The site on this bacterial 8-oxo-dGTP diphosphatase posed a mixed chemical problem. Nonpolar side chains, which favor burial, lay beside aspartates and exposed backbone, which need polar partners once water is displaced. The binder was a nanobody, numbered here sequentially along its chain, as is the target. All structures and binding effects described were computed, and none was measured.

Target: MGHDDSAAATTRRVHVVAAVIHDGSRLLACRRRRDLSAGGRWEFPGGKVEPGEDAVEALRREIGEELGVDISVGSPLVRSGTVVAATLIDLECRWARLNGPAPTRSSDHDRLRWVDRDELSGFDWCTPDLDAVALLRDGALAPD

Starting nanobody: EVQLVESGGGLVQAGGSLRLSCVASGIDVGSSLLAWYRQPPGNERDWVATIAKSGIYYADSVKGRFTVSRDNAKNTLYLQMNSLEPEDTATYYCWDYTNKIWGQGTLVTVSS

Structure prediction before any mutation:
């Protein structure tokens, strides 16, 4: 009953948002540049929520900065915590749609792939993304 | 045809408990990917919980207070809501990911 208070007292918490950008049945997966932490692993693109932002604002900003595109941010898919190097990564994954052409470049990623759900298990995902990946493999679809 | 019918909503005092039901037809609740969402008055629909093959997932705002379960014999998904707060006031919806079907919703009002 008091374990949430314990987590706040013992581990740094960082609120991160990620976009599950979908086009039909396909999803945009991004591989982190090798010179970054967890380099070479795959993720849904996003970043930290800054002071004064809500999750939607943060996600639009991060996708704009990293991929150079605008998105319509939808409902949450899942939000879950992962401890990485004494930091609790509190990852909020949200559905998103492109408002224009698909991205071809990223400041933080060296590969961008549109993938089908049956391909997801073939990728080496960052640990915080695994709950979203599991739900997507189970067949989760955007409710919007 | 797939249908989801929510019930069990109503008026409850803060700190109280309520159990919502989602009765399904046209699918097997025991093997389906299903979720609870809620829409507070004047706000967007927000995710509450998902029950999947891979596990049961909860929004941070409801963890420890809400529990999803199912009764396969009754083909029913449940949401047990404990320690209710006024911010839990919303219309609660069942969602079937595979068929993209919403229920009609059931209103929960939590008063001080």
């Amino acid at each position: 009953m008091g374990h949430d208070d314990s987590a706040a007292a013992t581990t740094r918490r960082v609120h991160v948002v990620a976009a599950v950008i979908h086009d039909g049945s396909r999803l945009l997966a991004c591989r982190r540049r090798r010179d970054l932490s967890a380099g070479g692993r795959w993720e849904f693109p996003g970043g930290k929520v800054e002071p004064g932002e809500d999750a939607v604002e943060a996600l639009r900003r991060e996708i704009g900065e990293e991929l150079g595109v605008d998105i319509s941010v939808g409902s949450p898919l899942v939000r879950s915590g992962t401890v990485v190097a004494a930091t609790l990564i509190d990852l909020e994954c949200r559905w998103a749609r492109l408002n224009g052409p698909a991205p071809t470049r990223s400041s933080d990623h060296d590969r961008l792939r549109w993938v089908d759900r049956d391909e997801l298990s073939g990728f080496d995902w960052c640990t915080p993304d695994l709950d979203a990946v599991a739900l997507l493999r189970d067949g989760a679809l955007a409710p919007d | 045809e797939v249908q989801l019918v929510e019930s069990g909503g109503g008026l409850v005092q803060a700190g109280g408990s309520l159990r919502l039901s989602c009765v399904a037809s046209g699918i097997d609740v025991g093997s389906s990917l299903l979720a609870w969402y809620r829409q507070p008055p004047g706000n967007e629909r927000d995710w509450v919980a998902t029950i999947a093959k891979s596990g049961i997932y909860y929004a941070d705002s409801v963890k420890g207070r809400f529990t999803v379960s199912r009764d396969n014999a009754k083909n029913t998904l449940y949401l047990q809501m404990n320690s209710l707060e006024p911010e839990d006031t919303a219309t609660y919806y069942c969602w079937d990911y595979t068929n993209k079907i919403w229920g009609q919703g059931t209103l929960v009002t939590v008063s001080s």

Each step applied mutations to the incumbent, the best design up to that point.

## Step 1

Tyr97Phe, Thr98Leu and Lys100His altered CDR3. Tyr97 had rested on target Ala140 and Leu141, Lys100 also lay against Leu141, and Thr98 grazed it. Relative to the starting design, predicted binding deteriorated sharply. No reliable pose emerged, so the loss could not be traced to a particular contact.

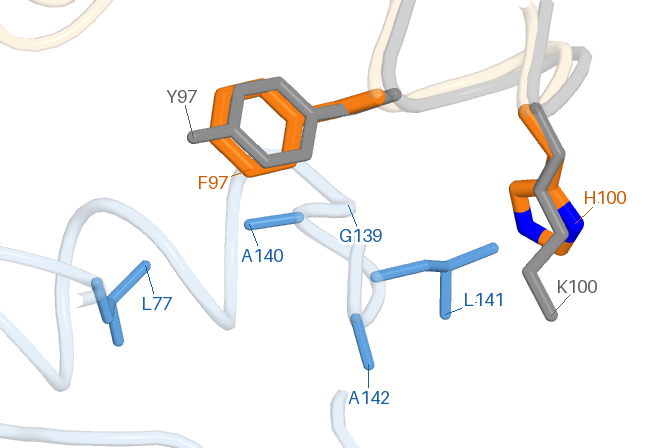
Tyr97Phe and Lys100His near target Ala140 and Leu141, with old side chains gray, new ones orange and target residues blue. Only one of the repeated predictions is pictured each time, with dashes for its possible hydrogen bonds; the text goes by what most predictions agree on, which may be fewer bonds.

## Step 2

Ser31Asn and Leu33Pro in CDR1 accompanied Ala52Ser in CDR2. Ser31 had no steady partner, Leu33 covered target Asp138, Gly139 and Ala140, and Ala52 touched Asp138. These mutations made for a worse predicted binder. Its placement was uncertain, but proline, which lacks an amide hydrogen and restricts the backbone, may have been a poor substitute for leucine.

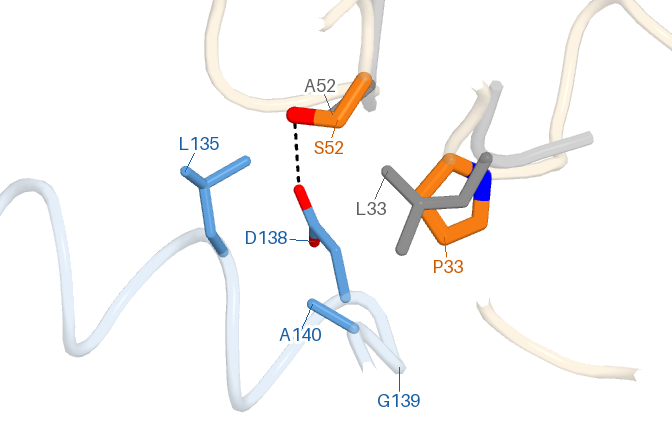
Leu33Pro and Ala52Ser beside target Asp138, Gly139 and Ala140.

## Step 3

Leu33Pro was paired with Tyr58Phe, at a CDR2 position that only brushed target Arg79. Computed affinity fell steeply, and no convincing complex formed. Suspicion rested on the proline, since Leu33 had the more substantial contacts.

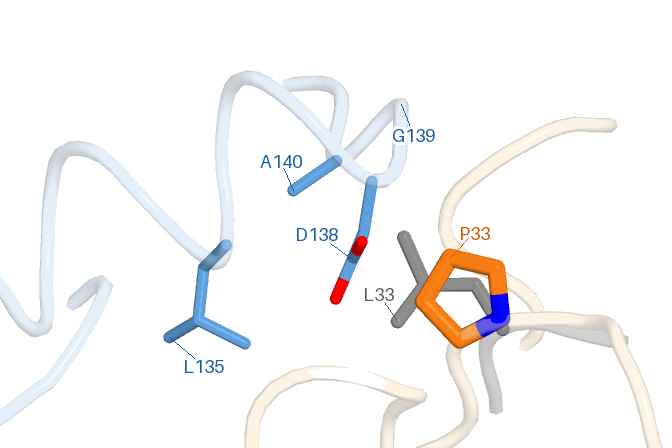
Leu33Pro near target Leu135 and Asp138 to Ala140.

## Step 4

Thr50Ser and Ser54Tyr changed CDR2, where Thr50 lay against target Leu135 and Ser54 hydrogen-bonded to Asp138 through both backbone and side chain. Predicted binding dropped far below the incumbent's. The pose was unresolved, although losing threonine's methyl group or serine's compact hydrogen-bond donor could have mattered.

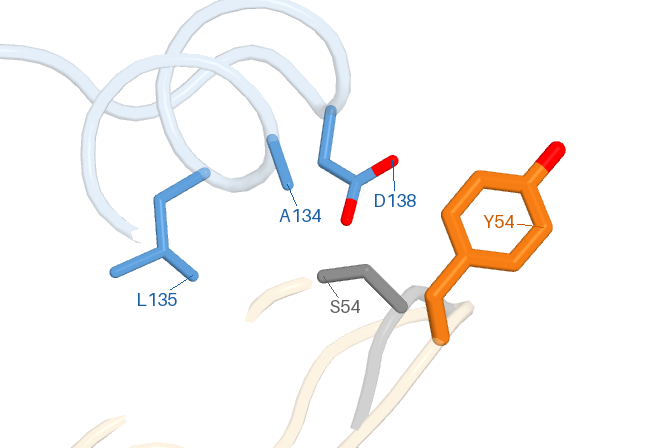
Ser54Tyr, overlaid on the earlier pose, with target Ala134, Leu135 and Asp138.

## Step 5

Ser54Thr, Tyr57Arg and Tyr97Phe replaced the serine bonded to target Asp138, the CDR2 ring lying on Asp131 and Leu135, and the CDR3 ring on Ala140 and Leu141. Bearing them, the nanobody was predicted to bind much less strongly. It had no dependable pose, and any attraction between arginine and the nearby aspartate apparently failed to compensate.

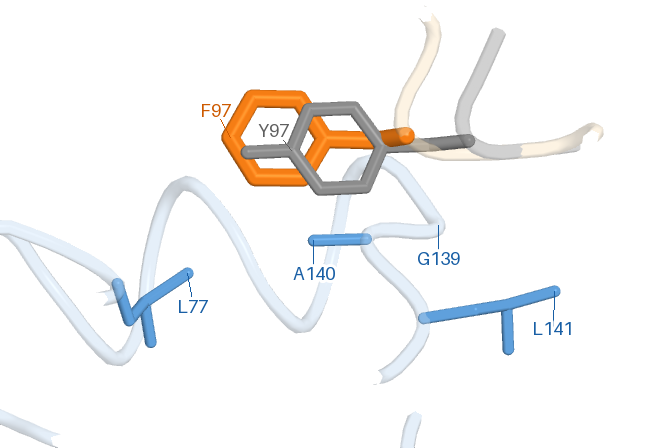
Tyr97Phe beside target Leu77 and Gly139 to Leu141.

## Step 6

Ser54Ile, Tyr57Glu and Tyr97Leu removed the same side chains from target Asp138, from Asp131 and Leu135, and from Ala140 and Leu141, respectively. The modelled effect on binding was a large reduction. No geometry could be trusted, but glutamate may have been repelled by Asp131, and isoleucine had no hydroxyl to offer Asp138.

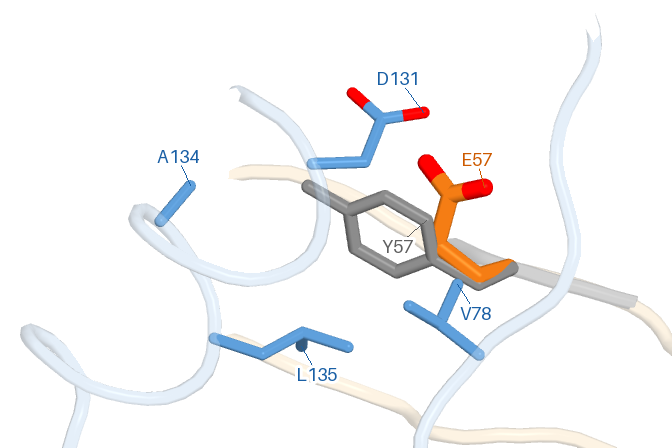
Tyr57Glu, superposed on the earlier pose, near target Val78, Asp131 and Leu135.

## Step 7

Leu33Arg, Ser54Asn and Tyr58Lys changed two neighbors of target Asp138 and the ring skimming Arg79. Predicted binding deteriorated greatly, leaving no credible pose. Adding positive charge near an acidic site was evidently not enough, perhaps because the space around Leu33 was partly nonpolar.

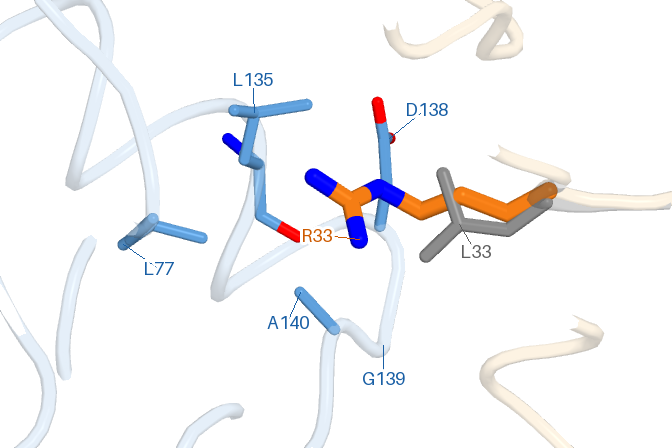
Leu33Arg, placed on the earlier pose, among target Leu77, Leu135 and Asp138 to Ala140.

## Step 8

Ala52Leu, Tyr58Arg and Tyr97Phe replaced residues touching target Asp138, Arg79 (lightly) and the Ala140–Leu141 pair. The combination made for a far worse computed binder, which could not be placed reliably. Every variant containing Phe97 had fared poorly, hinting at a use for the tyrosine hydroxyl, although that mutation was never isolated.

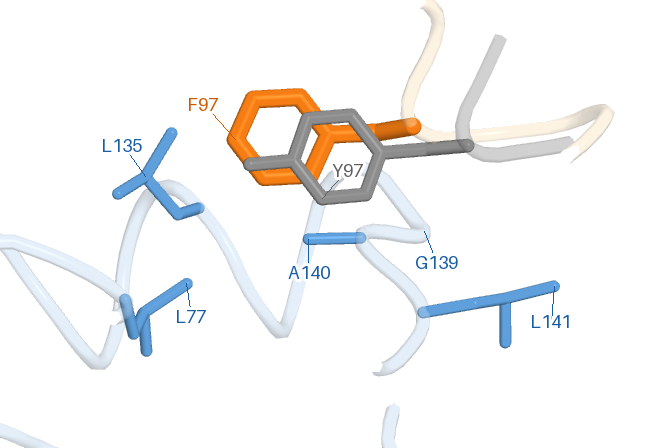
Tyr97Phe with target Leu77, Leu135, Ala140 and Leu141.

## Step 9

Leu33Arg and Tyr57Leu exchanged the leucine on target Asp138 to Ala140 and the tyrosine on Asp131 and Leu135. Expected affinity slipped a long way. No well-defined complex resulted; two packing surfaces may have been disturbed at once.

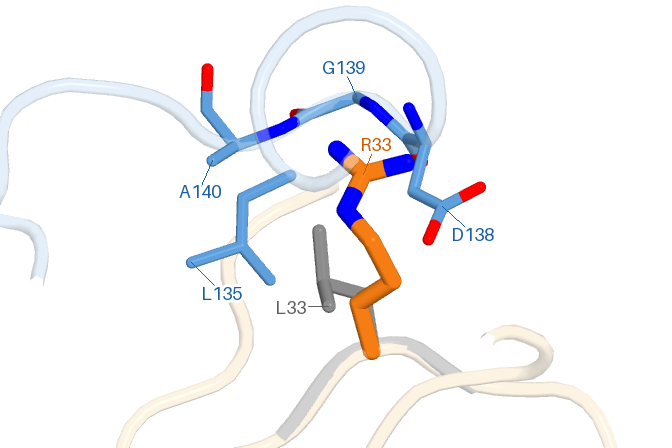
Leu33Arg, laid onto the earlier pose, beside target Leu135 and Asp138 to Ala140.

## Step 10

Lys53Leu, Tyr58Phe and Tyr97Asn were introduced together. Lys53 had leaned on target Asp138, Tyr58 grazed Arg79, and Tyr97 covered Ala140 and Leu141. Predicted binding rose markedly, and all three were carried forward in a new incumbent.

Asn97 retained that packing and added hydrogen bonds to the backbone of target Gly139 and Leu141. Leu53 and Phe58 made only marginal contact, and Leu33 lost its contact with Gly139. An amide suits exposed backbone, making Asn97 a plausible contributor, but the mutations were not separated.

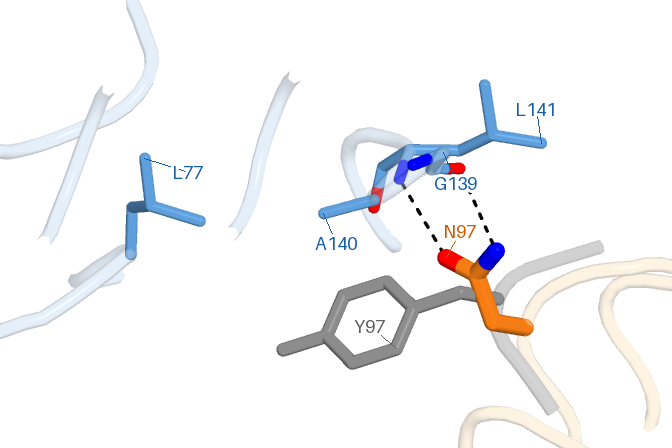
Tyr97Asn beside target Leu77, Gly139, Ala140 and Leu141.

## Step 11

Leu53Ala, Asn97Tyr and Thr98Arg replaced the leucine brushing target Asp138, the newly bonded asparagine, and the threonine at the edge of Leu141. The nanobody was predicted to bind more strongly, and became the incumbent.

Arg98 formed a salt bridge with target Asp138, hydrogen-bonded to its backbone and lay against Gly139. The restored Tyr97 packed on Ala140 and made a main-chain hydrogen bond with Leu141. In CDR2, Ala53 remained peripheral and Tyr57 gained contact with target Ser80 and a hydrogen bond to Asp131, while Ala52 and Ser54 let go of Asp138. Arginine appeared to take over that aspartate, a likely but unisolated source of the gain.

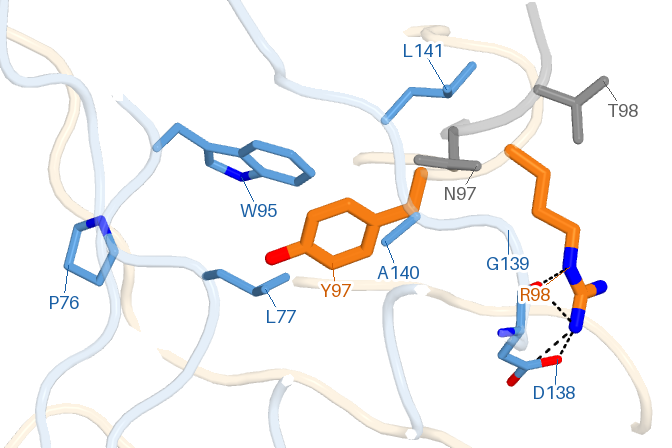
Asn97Tyr and Thr98Arg near target Leu77 and Asp138 to Leu141.

## Step 12

Trp95Val, Tyr97Arg and Arg98Val rewrote CDR3, removing the binder's tryptophan from target Pro143, its tyrosine from Ala140 and its salt bridge to Asp138. Modelled binding was greatly reduced, with no secure pose. Valine could supply neither the broad ring nor the charge, and an arginine one position earlier did not appear to substitute.

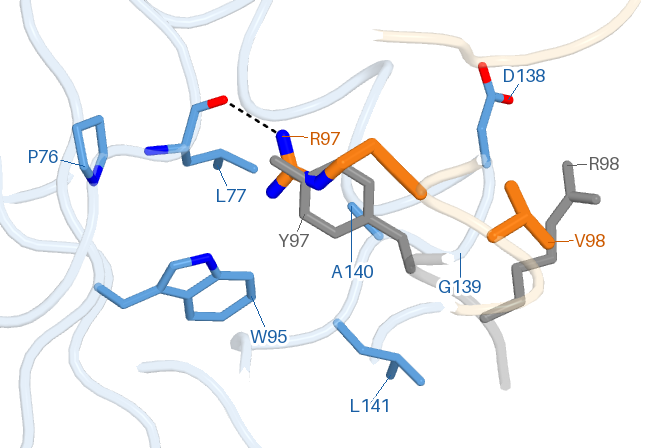
Tyr97Arg and Arg98Val near target Pro76, Leu77 and Asp138 to Leu141.

## Step 13

Ser54Trp and Ile56Thr altered CDR2. Ser54 now only skimmed target Ala134 and Leu135, and Ile56 had no consistent contact. Relative to the incumbent, predicted binding improved, and both mutations were kept.

Trp54 spread across target Ala134, Leu135 and Asp138, while Thr56 stayed uninvolved. Framework residues Tyr37 and Trp47 gained packing on target Ser75 and Leu77, respectively, and Thr50 gained a hydrogen bond to the Leu77 backbone. The indole probably helped by covering the helix surface. Earlier replacements of Ser54, including tyrosine, had come with other mutations and while the serine still bonded to Asp138, which may explain the contrast.

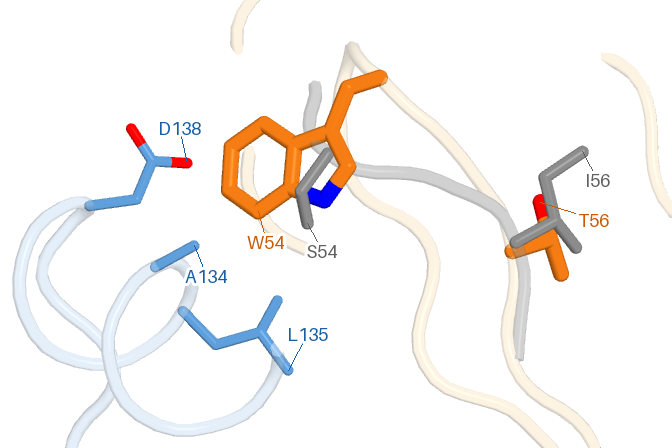
Ser54Trp and Ile56Thr with target Ala134, Leu135 and Asp138.

## Step 14

Leu33Met, Tyr57Ile and Arg98His came next. Leu33 had touched target Asp138 and Ala140, and Arg98 held Asp138; Tyr57 spanned Val78, Ser80, Asp131 and Leu135 and hydrogen-bonded to Asp131. The set made for a much poorer predicted binder, with no settled orientation. Isoleucine lacks a hydroxyl, and histidine is short and mostly neutral, so both aspartates may have lost their partners.

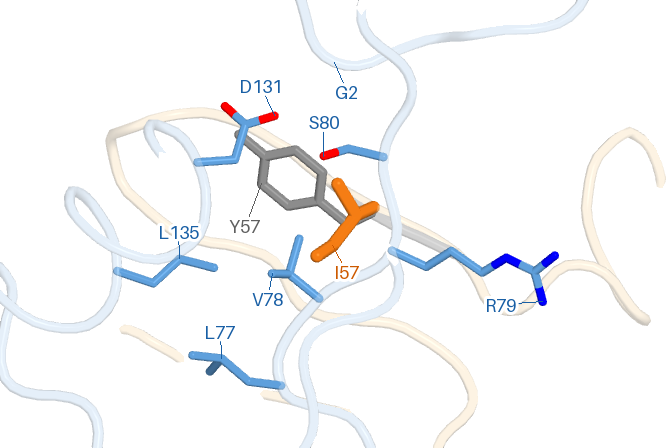
Tyr57Ile, overlaid on the earlier pose, near target Val78, Ser80, Asp131 and Leu135.

## Step 15

Leu33Asn, Tyr97Trp and Arg98Tyr replaced the leucine on target Asp138 and Ala140, the tyrosine now packed on Leu77 and Ala140, and the arginine paired with Asp138. Computed affinity plunged, and the pose was indeterminate. Loss of the salt bridge, a polar group at position 33 or crowding at 97 could each have contributed.

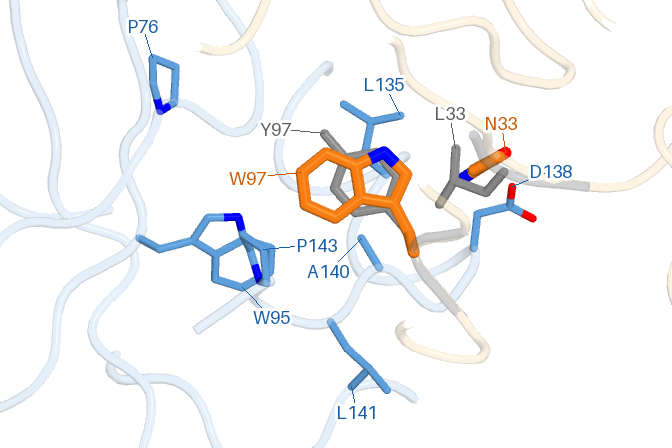
Tyr97Trp and Leu33Asn, superposed on the earlier pose, near target Pro76, Leu135, Asp138 and Ala140.

## Step 16

Thr56Ile and Arg98Lys changed a residue without steady contacts and the cation bound to target Asp138. Predicted binding stayed about level, and the incumbent was retained.

Lys98 preserved the salt bridge, the backbone hydrogen bond and the contact with target Gly139. Ile56 found no partner, and Tyr57 lost its packing on target Leu135. Either long cation therefore seemed adequate, and the apparent indifference at position 56 pointed to Trp54 as the likelier contributor in step 13.

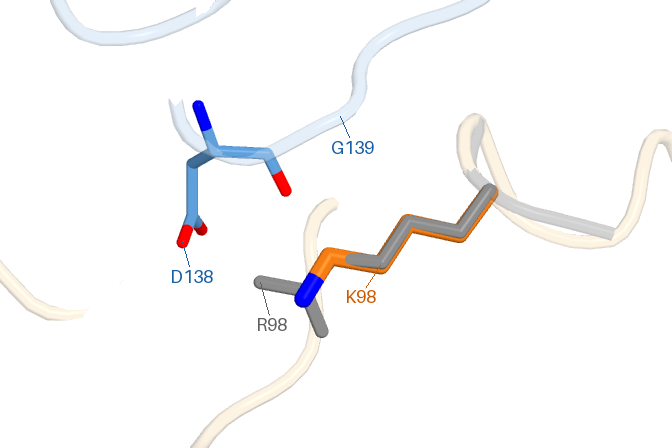
Arg98Lys beside target Asp138 and Gly139.

## The resulting design and its site

The best design overall came from step 13, carrying Lys53Ala, Ser54Trp, Ile56Thr, Tyr58Phe and Thr98Arg. It was predicted to bind far better than the starting nanobody, with a confidently modelled interface.

Final nanobody: EVQLVESGGGLVQAGGSLRLSCVASGIDVGSSLLAWYRQPPGNERDWVATIAAWGTYFADSVKGRFTVSRDNAKNTLYLQMNSLEPEDTATYYCWDYRNKIWGQGTLVTVSS

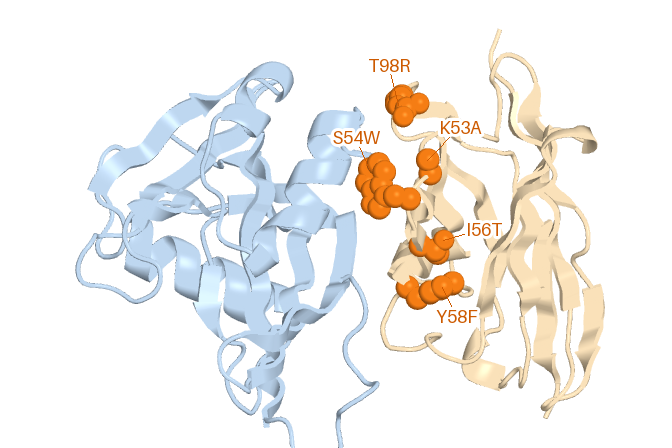
The whole final complex, with the target pale blue, the binder pale orange and side chains differing from the start as orange spheres.

The predictions favored partners for both helix aspartates of the target: arginine or lysine at binder position 98 for Asp138, and tyrosine at 57 to bond with Asp131 while covering Val78 and Leu135. With the cation in place, they favored tryptophan at 54 over target Ala134 and Leu135. The target's terminal loop was held by Leu33, by tyrosine or asparagine at 97, by Lys100 on Leu141, and by the binder's Trp95 and Trp102 on Pro143. Binder residues Tyr37, Trp47, Thr50 and Asp60 lined the target segment from Ser75 to Arg79, whereas positions 53, 56 and 58 contributed little direct contact.

The predictions disfavored combinations that replaced Leu33 or Tyr57, removed the established charge at 98, or put phenylalanine, leucine, arginine or tryptophan at 97. Because these mutations always came with others, they mark risks to avoid rather than individually demonstrated faults.